Minibinder variants against a YdhG-like domain-containing protein

The binder covered a patch of β-strands and neighbouring loops on a YdhG-like domain-containing protein from Microbacteriaceae, where nonpolar side chains lay among charged ones. All structures and binding changes here came from a computational model that judged predicted interfaces, and none was measured.

Target sequence: MPQKPVSVDEALDRRAHPLRDQIDLLRKHTLAVDARIVEEWKWNAPSFRLGTDYLYTFMLRPDDHLHLVVHHPSAPDIESEILEGDYPDGRRMIFVRSADELAEKLPELTRVLHALVARSR

Starting minibinder, 84 residues: QEEELSPEDEKWFEKYLPFIMAMPDILEEAAEELGLDADDLTLKQMVRVFKSPGFQRMYRAMQTPAGYRALRRRLRRRRARRRR

Computed backbone of the complex, before any changes:
Amino acid sequence: MPQKPVSVDEALDRRAHPLRDQIDLLRKHTLAVDARIVEEWKWNAPSFRLGTDYLYTFMLRPDDHLHLVVHHPSAPDIESEILEGDYPDGRRMIFVRSADELAEKLPELTRVLHALVARSR
Amino acid sequence: QEEELSPEDEKWFEKYLPFIMAMPDILEEAAEELGLDADDLTLKQMVRVFKSPGFQRMYRAMQTPAGYRALRRRLRRRRARRRR
Repeated sequence: MPQKPVSVDEALDRRAHPLRDQIDLLRKHTLAVDARIVEEWKWNAPSFRLGTDYLYTFMLRPDDHLHLVVHHPSAPDIESEILEGDYPDGRRMIFVRSADELAEKLPELTRVLHALVARSR
Repeated sequence: QEEELSPEDEKWFEKYLPFIMAMPDILEEAAEELGLDADDLTLKQMVRVFKSPGFQRMYRAMQTPAGYRALRRRLRRRRARRRR
């Protein structure tokens, strides 16, 4: 029974994901958006929430790209070219397939994260 | 402690994990039906929940907008009653 928070760094060390540098860049970027954002190891991946609302969680199964699952309740209300999918439950996906694509998508990701933060309460 | 999943179990995990991220109440409901604590599931237990008839029934219901709204309404009523 896990009784204490798992260190995200320790869990990622054990996972040994090939894109660890890009994962770490996104983790740092996400936490810099708002001081209230909390990182935790959940669903077998780094997960980010503000209060009781999750912003997004990594899906680490793919080893050759980054997959972010945006499961915030207001995700369907945000129009953005980086948000993919049309799921009945409202979740959206963000995919990042290279370091260049990461740099290219970061400004829009920042805008999306701020929009989710504004809708978290 | 992380557990290694078999290749077959990995496919179940990949398919349903993003769904329960969006609908954690579904995981909670299905785990409870198996007598499991949703806040303390191992990876193998999570796959067991995904395979269960209760989870699969709820997953299928959620694949239409009408089913999604109906199930959300039912789960909200259940959570409200538990808060008393």

At the start, binder helix 1 lay across the target's Trp43, Thr57, Met59 and Val69, running from Arg61 to Asp89 and Arg91. Each round was built on and compared with the reference, meaning the best design up to that point.

Round 1. The Met21→Glu variant showed greatly reduced predicted binding and was dropped. Met21, in helix 1, had nestled among target Trp43, Thr57, Val69 and His71, with a backbone hydrogen bond to His71. The variant could not be placed reliably on the target, probably because burying a carboxylate in such largely nonpolar surroundings is costly.

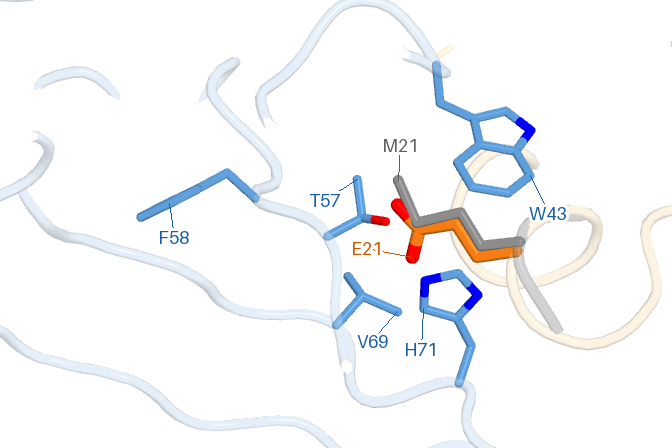
Met21→Glu laid onto the earlier pose near target Trp43, Thr57, Val69 and His71, with the old side chain gray, the new one orange and target residues blue. Here and below, any dashes link polar atoms that lie close in one sampled model; the text counts only contacts that most of the models share.

Round 2. Introduced into helix 3, Leu43→Gln was a neutral change for modelled binding, and the reference stood. Leucine had rested against target Asn44, whereas glutamine hydrogen-bonded to target Arg61, apparently an even trade.

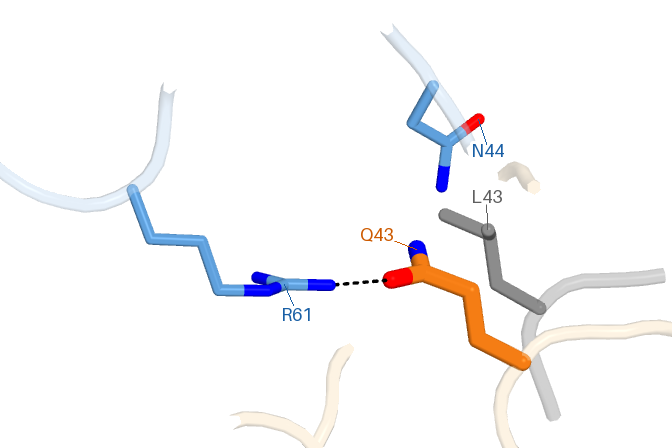
Leu43→Gln with target Asn44 and Arg61.

Round 3. As a result of Glu10→Arg + Leu17→Val, predicted affinity was lost, and neither helix 1 edit was kept. Glu10 had formed a salt bridge with target Arg61, and Leu17 had touched target Trp43 and Met59. The variant's placement was uncertain. Charge repulsion, the shorter reach of valine or both could have been responsible.

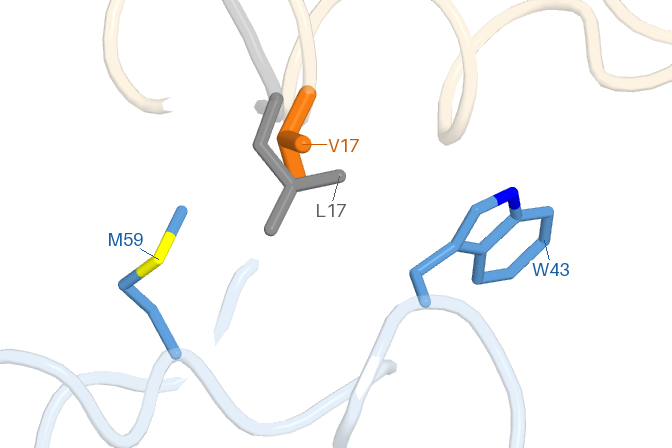
Leu17→Val with target Trp43 and Met59.

Round 4. The Glu14→Leu + Met46→Phe variant showed improved predicted binding and became the reference. In helix 1, Leu14 gave up a salt bridge to target Arg61 but still lay against that residue and Met59. In helix 3, Phe46 reached target Trp43, where methionine had made no lasting contact, and binder Met62 also met target Asp89. Aromatic packing may have helped, though the edits were made together.

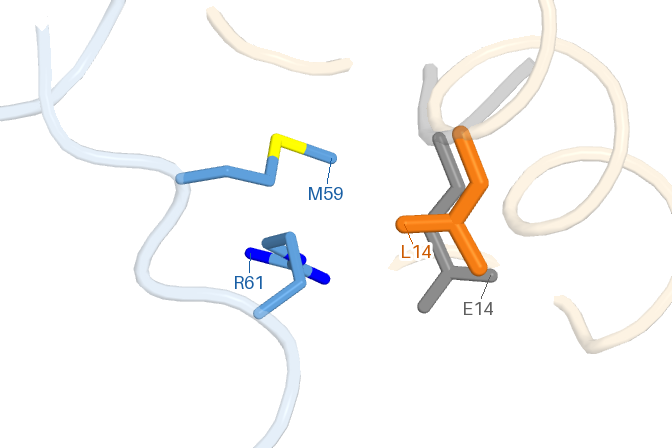
Glu14→Leu with target Met59 and Arg61.

Round 5. In helix 5, Tyr68→Arg was an improvement for computed binding and was carried forward. Tyrosine had only grazed target Pro88 and Asp89 in the reference, while arginine settled against Pro88. Binder Phe19 gained contact with target Asp89, and binder Ala22 left target Arg91. A positive charge near Asp89 plausibly suited this loop, although no salt bridge appeared.

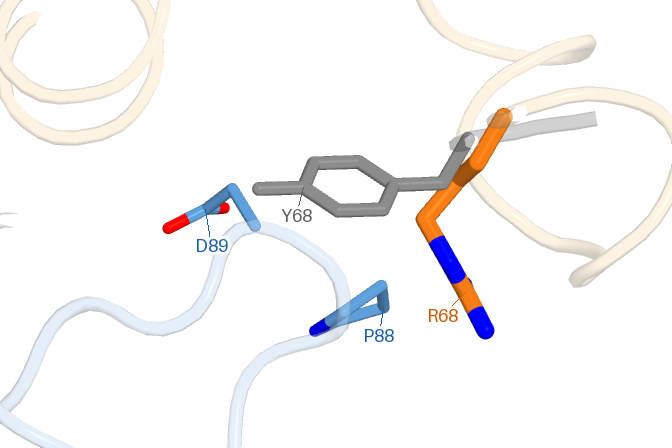
Tyr68→Arg with target Pro88 and Asp89.

Round 6. With Met21→Glu + Asp37→Glu, expected affinity fell steeply, and the pair was discarded. No dependable arrangement of the complex emerged. Asp37, in a binder loop, had had no regular partner on the target, so the loss of Met21's nonpolar packing, damaging by itself in round 1, was the likely cause.

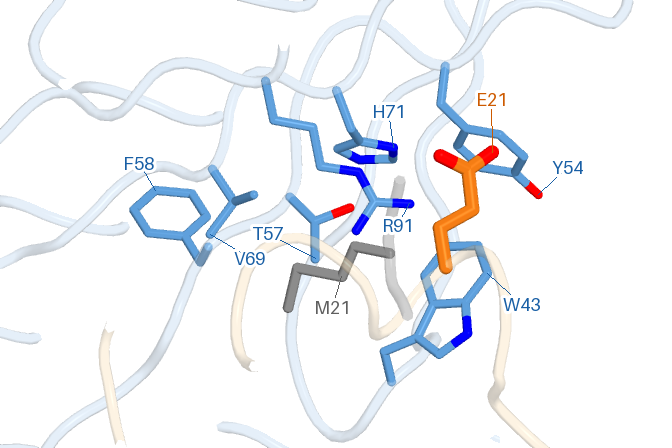
Met21→Glu with target Trp43, Thr57, Val69, His71 and their neighbours.

Round 7. The Ile20→Leu + Arg72→Lys variant showed reduced modelled binding and was set aside. Ile20 in helix 1 had leaned on target Trp43, which leucine hardly reached, while binder Ala22 regained target Arg91. Position 72 in helix 5 made no consistent contact with either side chain. The contacts did not establish which edit mattered.

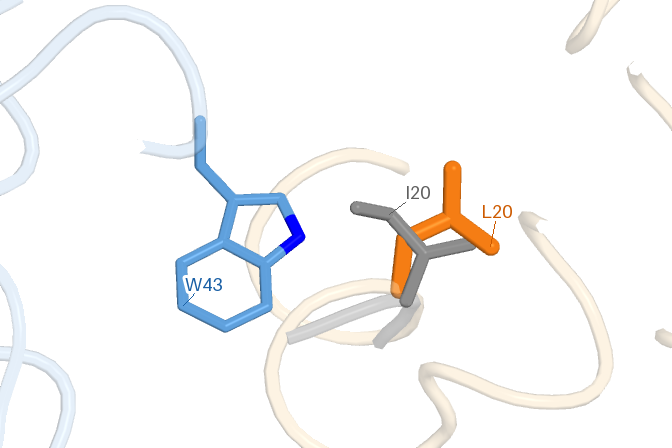
Ile20→Leu with target Trp43.

Round 8. Introduced into helix 1, Pro18→His was a major setback for predicted binding and was not kept. Proline had fitted against target Met59, Val69, Arg91 and Met93, and the variant had no trustworthy placement. The larger, more polar ring probably could not be accommodated there.

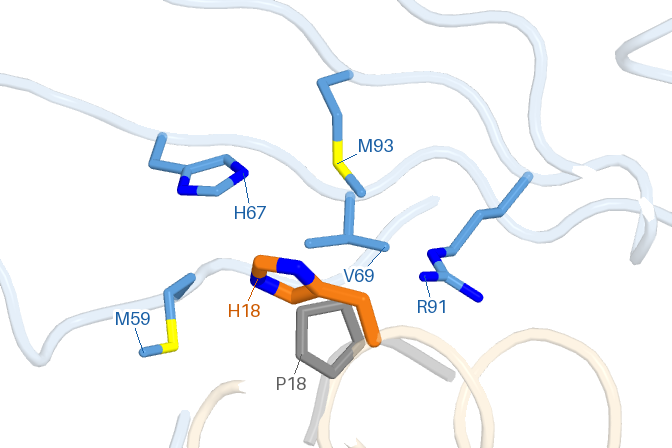
Pro18→His with target Met59, His67, Val69, Arg91 and Met93.

Round 9. After Leu14→Glu + Leu43→Val, computed affinity was neither gained nor lost, so the reference stayed. Glu14 lay against target Met59 and Arg61 as leucine had. Val43 only brushed target Asn44 and Arg61, and binder Asp40 picked up target Lys4. That glutamate could return suggested Phe46 had mattered more in round 4, though the accompanying valine left this uncertain.

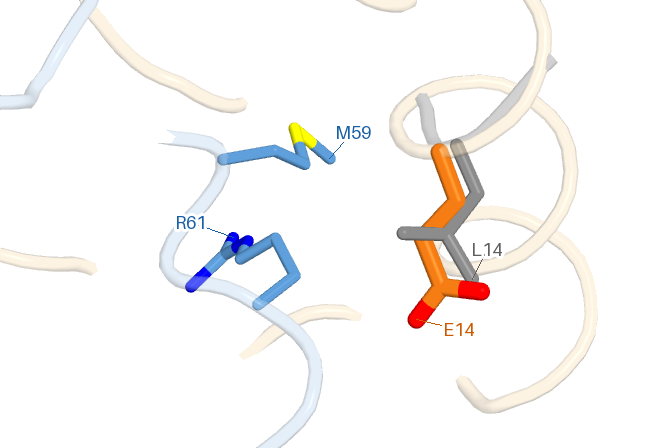
Leu14→Glu with target Met59 and Arg61.

Round 10. The Phe19→Gln variant showed much weaker predicted binding and was rejected. This helix 1 position switched from target Asp89 to Arg91, and binder Pro18, Ile20 and Met62 lost their respective contacts with target Arg91, Trp43 and Asp89. Binder Pro24 reached Trp43, and binder Glu28 and Asp39 formed salt bridges with target Lys42, without making up the loss. The phenyl ring may have helped keep the helix seated.

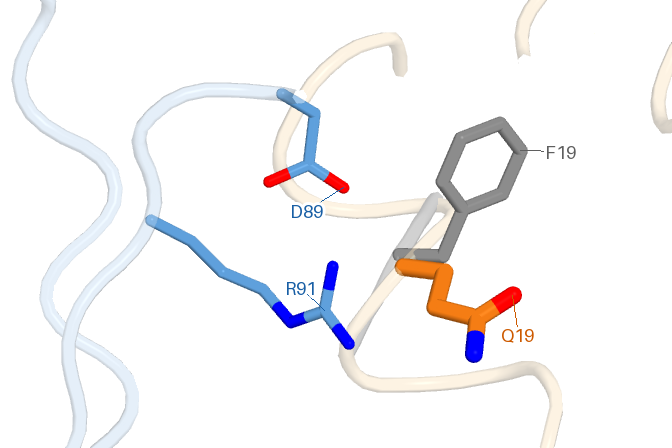
Phe19→Gln with target Asp89 and Arg91.

Round 11. Made together, Leu14→Ile + Pro18→Leu were a severe setback for modelled binding and went no further. Leu14 had lain on target Met59 and Arg61, and Pro18 on the adjoining patch around Val69, but the variant could not be positioned with confidence. Crowding at position 18 would agree with round 8, although β-branched isoleucine may also have contributed.

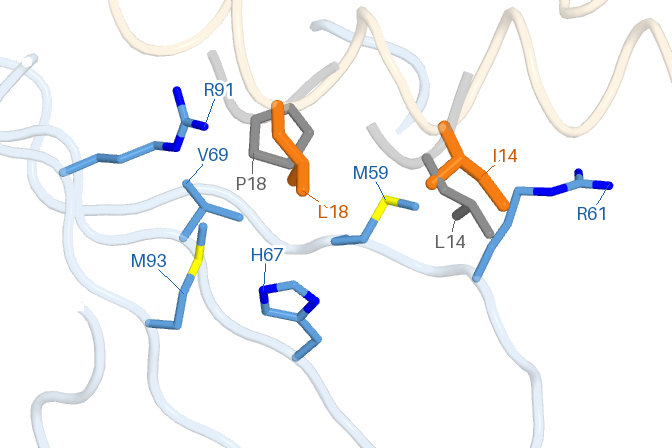
Leu14→Ile + Pro18→Leu with target Met59, Arg61, Val69, Arg91 and Met93.

Round 12. As a result of Phe13→Tyr, predicted affinity was gained, giving a new reference. The ring, in helix 1, stayed against target Arg61, and tyrosine added a hydrogen bond to target Asn44. Binder Ala22 recovered target Arg91, while binder Leu14 left target Met59. The new hydroxyl was a plausible source of the gain, though its bond did not appear in every later model.

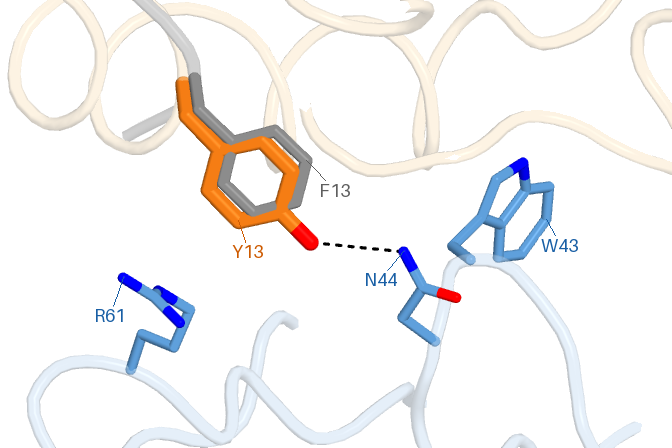
Phe13→Tyr with target Trp43, Asn44 and Arg61.

Round 13. The Leu17→Phe + Arg68→Lys variant showed reduced computed binding and was dropped. Phe17 touched target Trp43 as well as Met59, and Lys68 hydrogen-bonded to the backbone of target Pro88, where arginine had packed. Binder Tyr13 gained target Met59 but lost its bond to Asn44. The bulkier Phe17 may have displaced it from a helical turn away, but neither edit was tested alone.

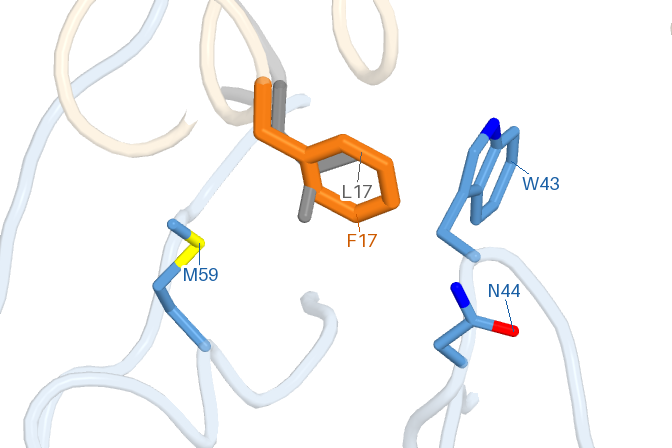
Leu17→Phe with target Trp43, Asn44 and Met59.

Round 14. Introduced into this binder, Ile20→Ala + Leu43→Ala improved predicted binding, and both were retained. Ala20 only skimmed target Trp43, and position 43 remained at the fringe of target Asn44 and Arg61. Binder Tyr13 lost its bond to Asn44, but the binder's N-terminus engaged Arg61, through packing and a salt bridge from Glu2 and a backbone hydrogen bond from Glu3. Smaller side chains may have let the binder settle differently. Looser contact with Trp43 thus seemed insufficient to explain round 7.

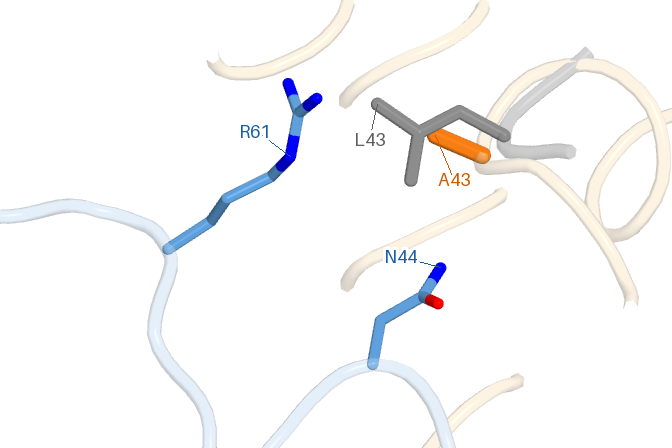
Leu43→Ala with target Asn44 and Arg61.

Round 15. With Pro18→Tyr, much of the expected affinity was lost, and proline stayed. Tyrosine kept proline's partners and added target His67, while binder Tyr13, Pro24 and Leu27 gained target Asn44, Tyr54 and Trp43, respectively. However, binder Glu2, Glu3 and Leu5 lost contacts with target Arg61. The large ring probably shifted the binder, again suggesting little room at position 18.

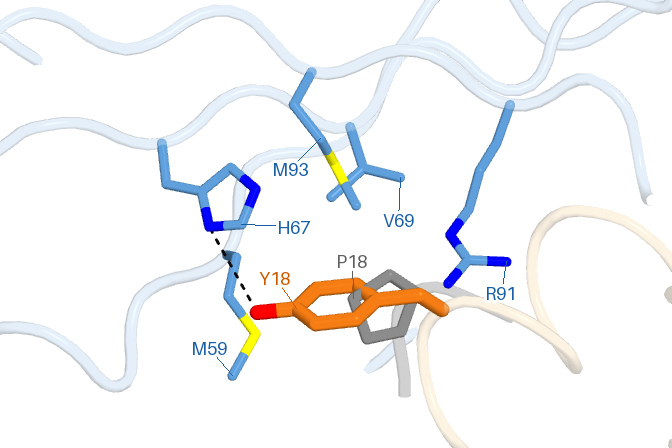
Pro18→Tyr with target Met59, His67, Val69, Arg91 and Met93.

Round 16. The Glu4→Gln variant showed essentially unchanged predicted binding and was not adopted. Glu4, in the N-terminal loop, had scarcely reached target Arg61, and glutamine found no stable partner, so this charge seemed dispensable. Binder Tyr13 regained its bond to target Asn44 without evident benefit.

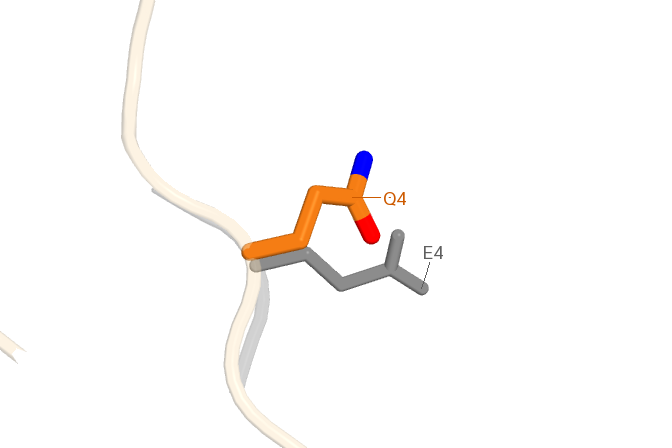
Glu4→Gln, with no target residue near enough to be drawn.

The best design was the reference from round 14, which ranked far above the start in predicted binding. It carried Phe13→Tyr + Glu14→Leu + Ile20→Ala + Leu43→Ala + Met46→Phe + Tyr68→Arg, and its interface was modelled with confidence.

Final sequence: QEEELSPEDEKWYLKYLPFAMAMPDILEEAAEELGLDADDLTAKQFVRVFKSPGFQRMYRAMQTPAGRRALRRRLRRRRARRRR

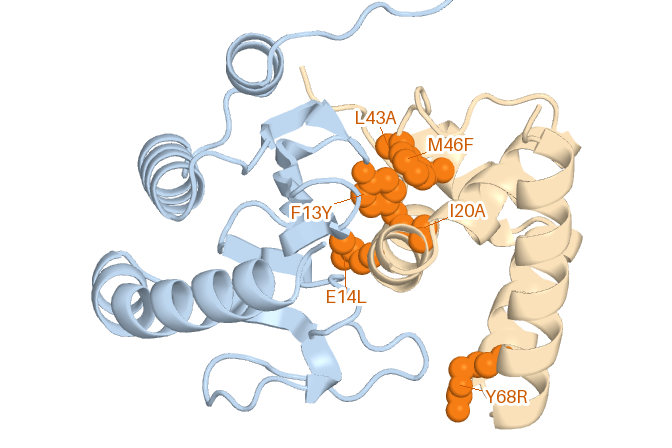
The whole final complex, with the target pale blue, the binder pale orange and side chains that differ from the start as orange spheres.

Overall, the predictions favored a largely nonpolar helix 1 as the core of the interface. This meant flexible, uncharged Met21 among target Trp43, Thr57, Val69 and His71, compact Pro18 against target Met59, Val69, Arg91 and Met93, and aromatic Phe19 beside target Asp89. Medium-sized Leu17 appeared to suit target Trp43 and Met59, although its replacements were tried only alongside other edits.

Around that core, they favored Tyr13 near target Arg61 and Asn44, and Arg68 at target Pro88. Paired edits also supported aromatic Phe46 on target Trp43 and small residues at binder positions 20 and 43, while positions 4, 14 and 43 tolerated polar side chains. The changes to avoid were a negative charge at 21, added bulk at 18 and glutamine in place of the ring at 19, even where new contacts appeared in exchange.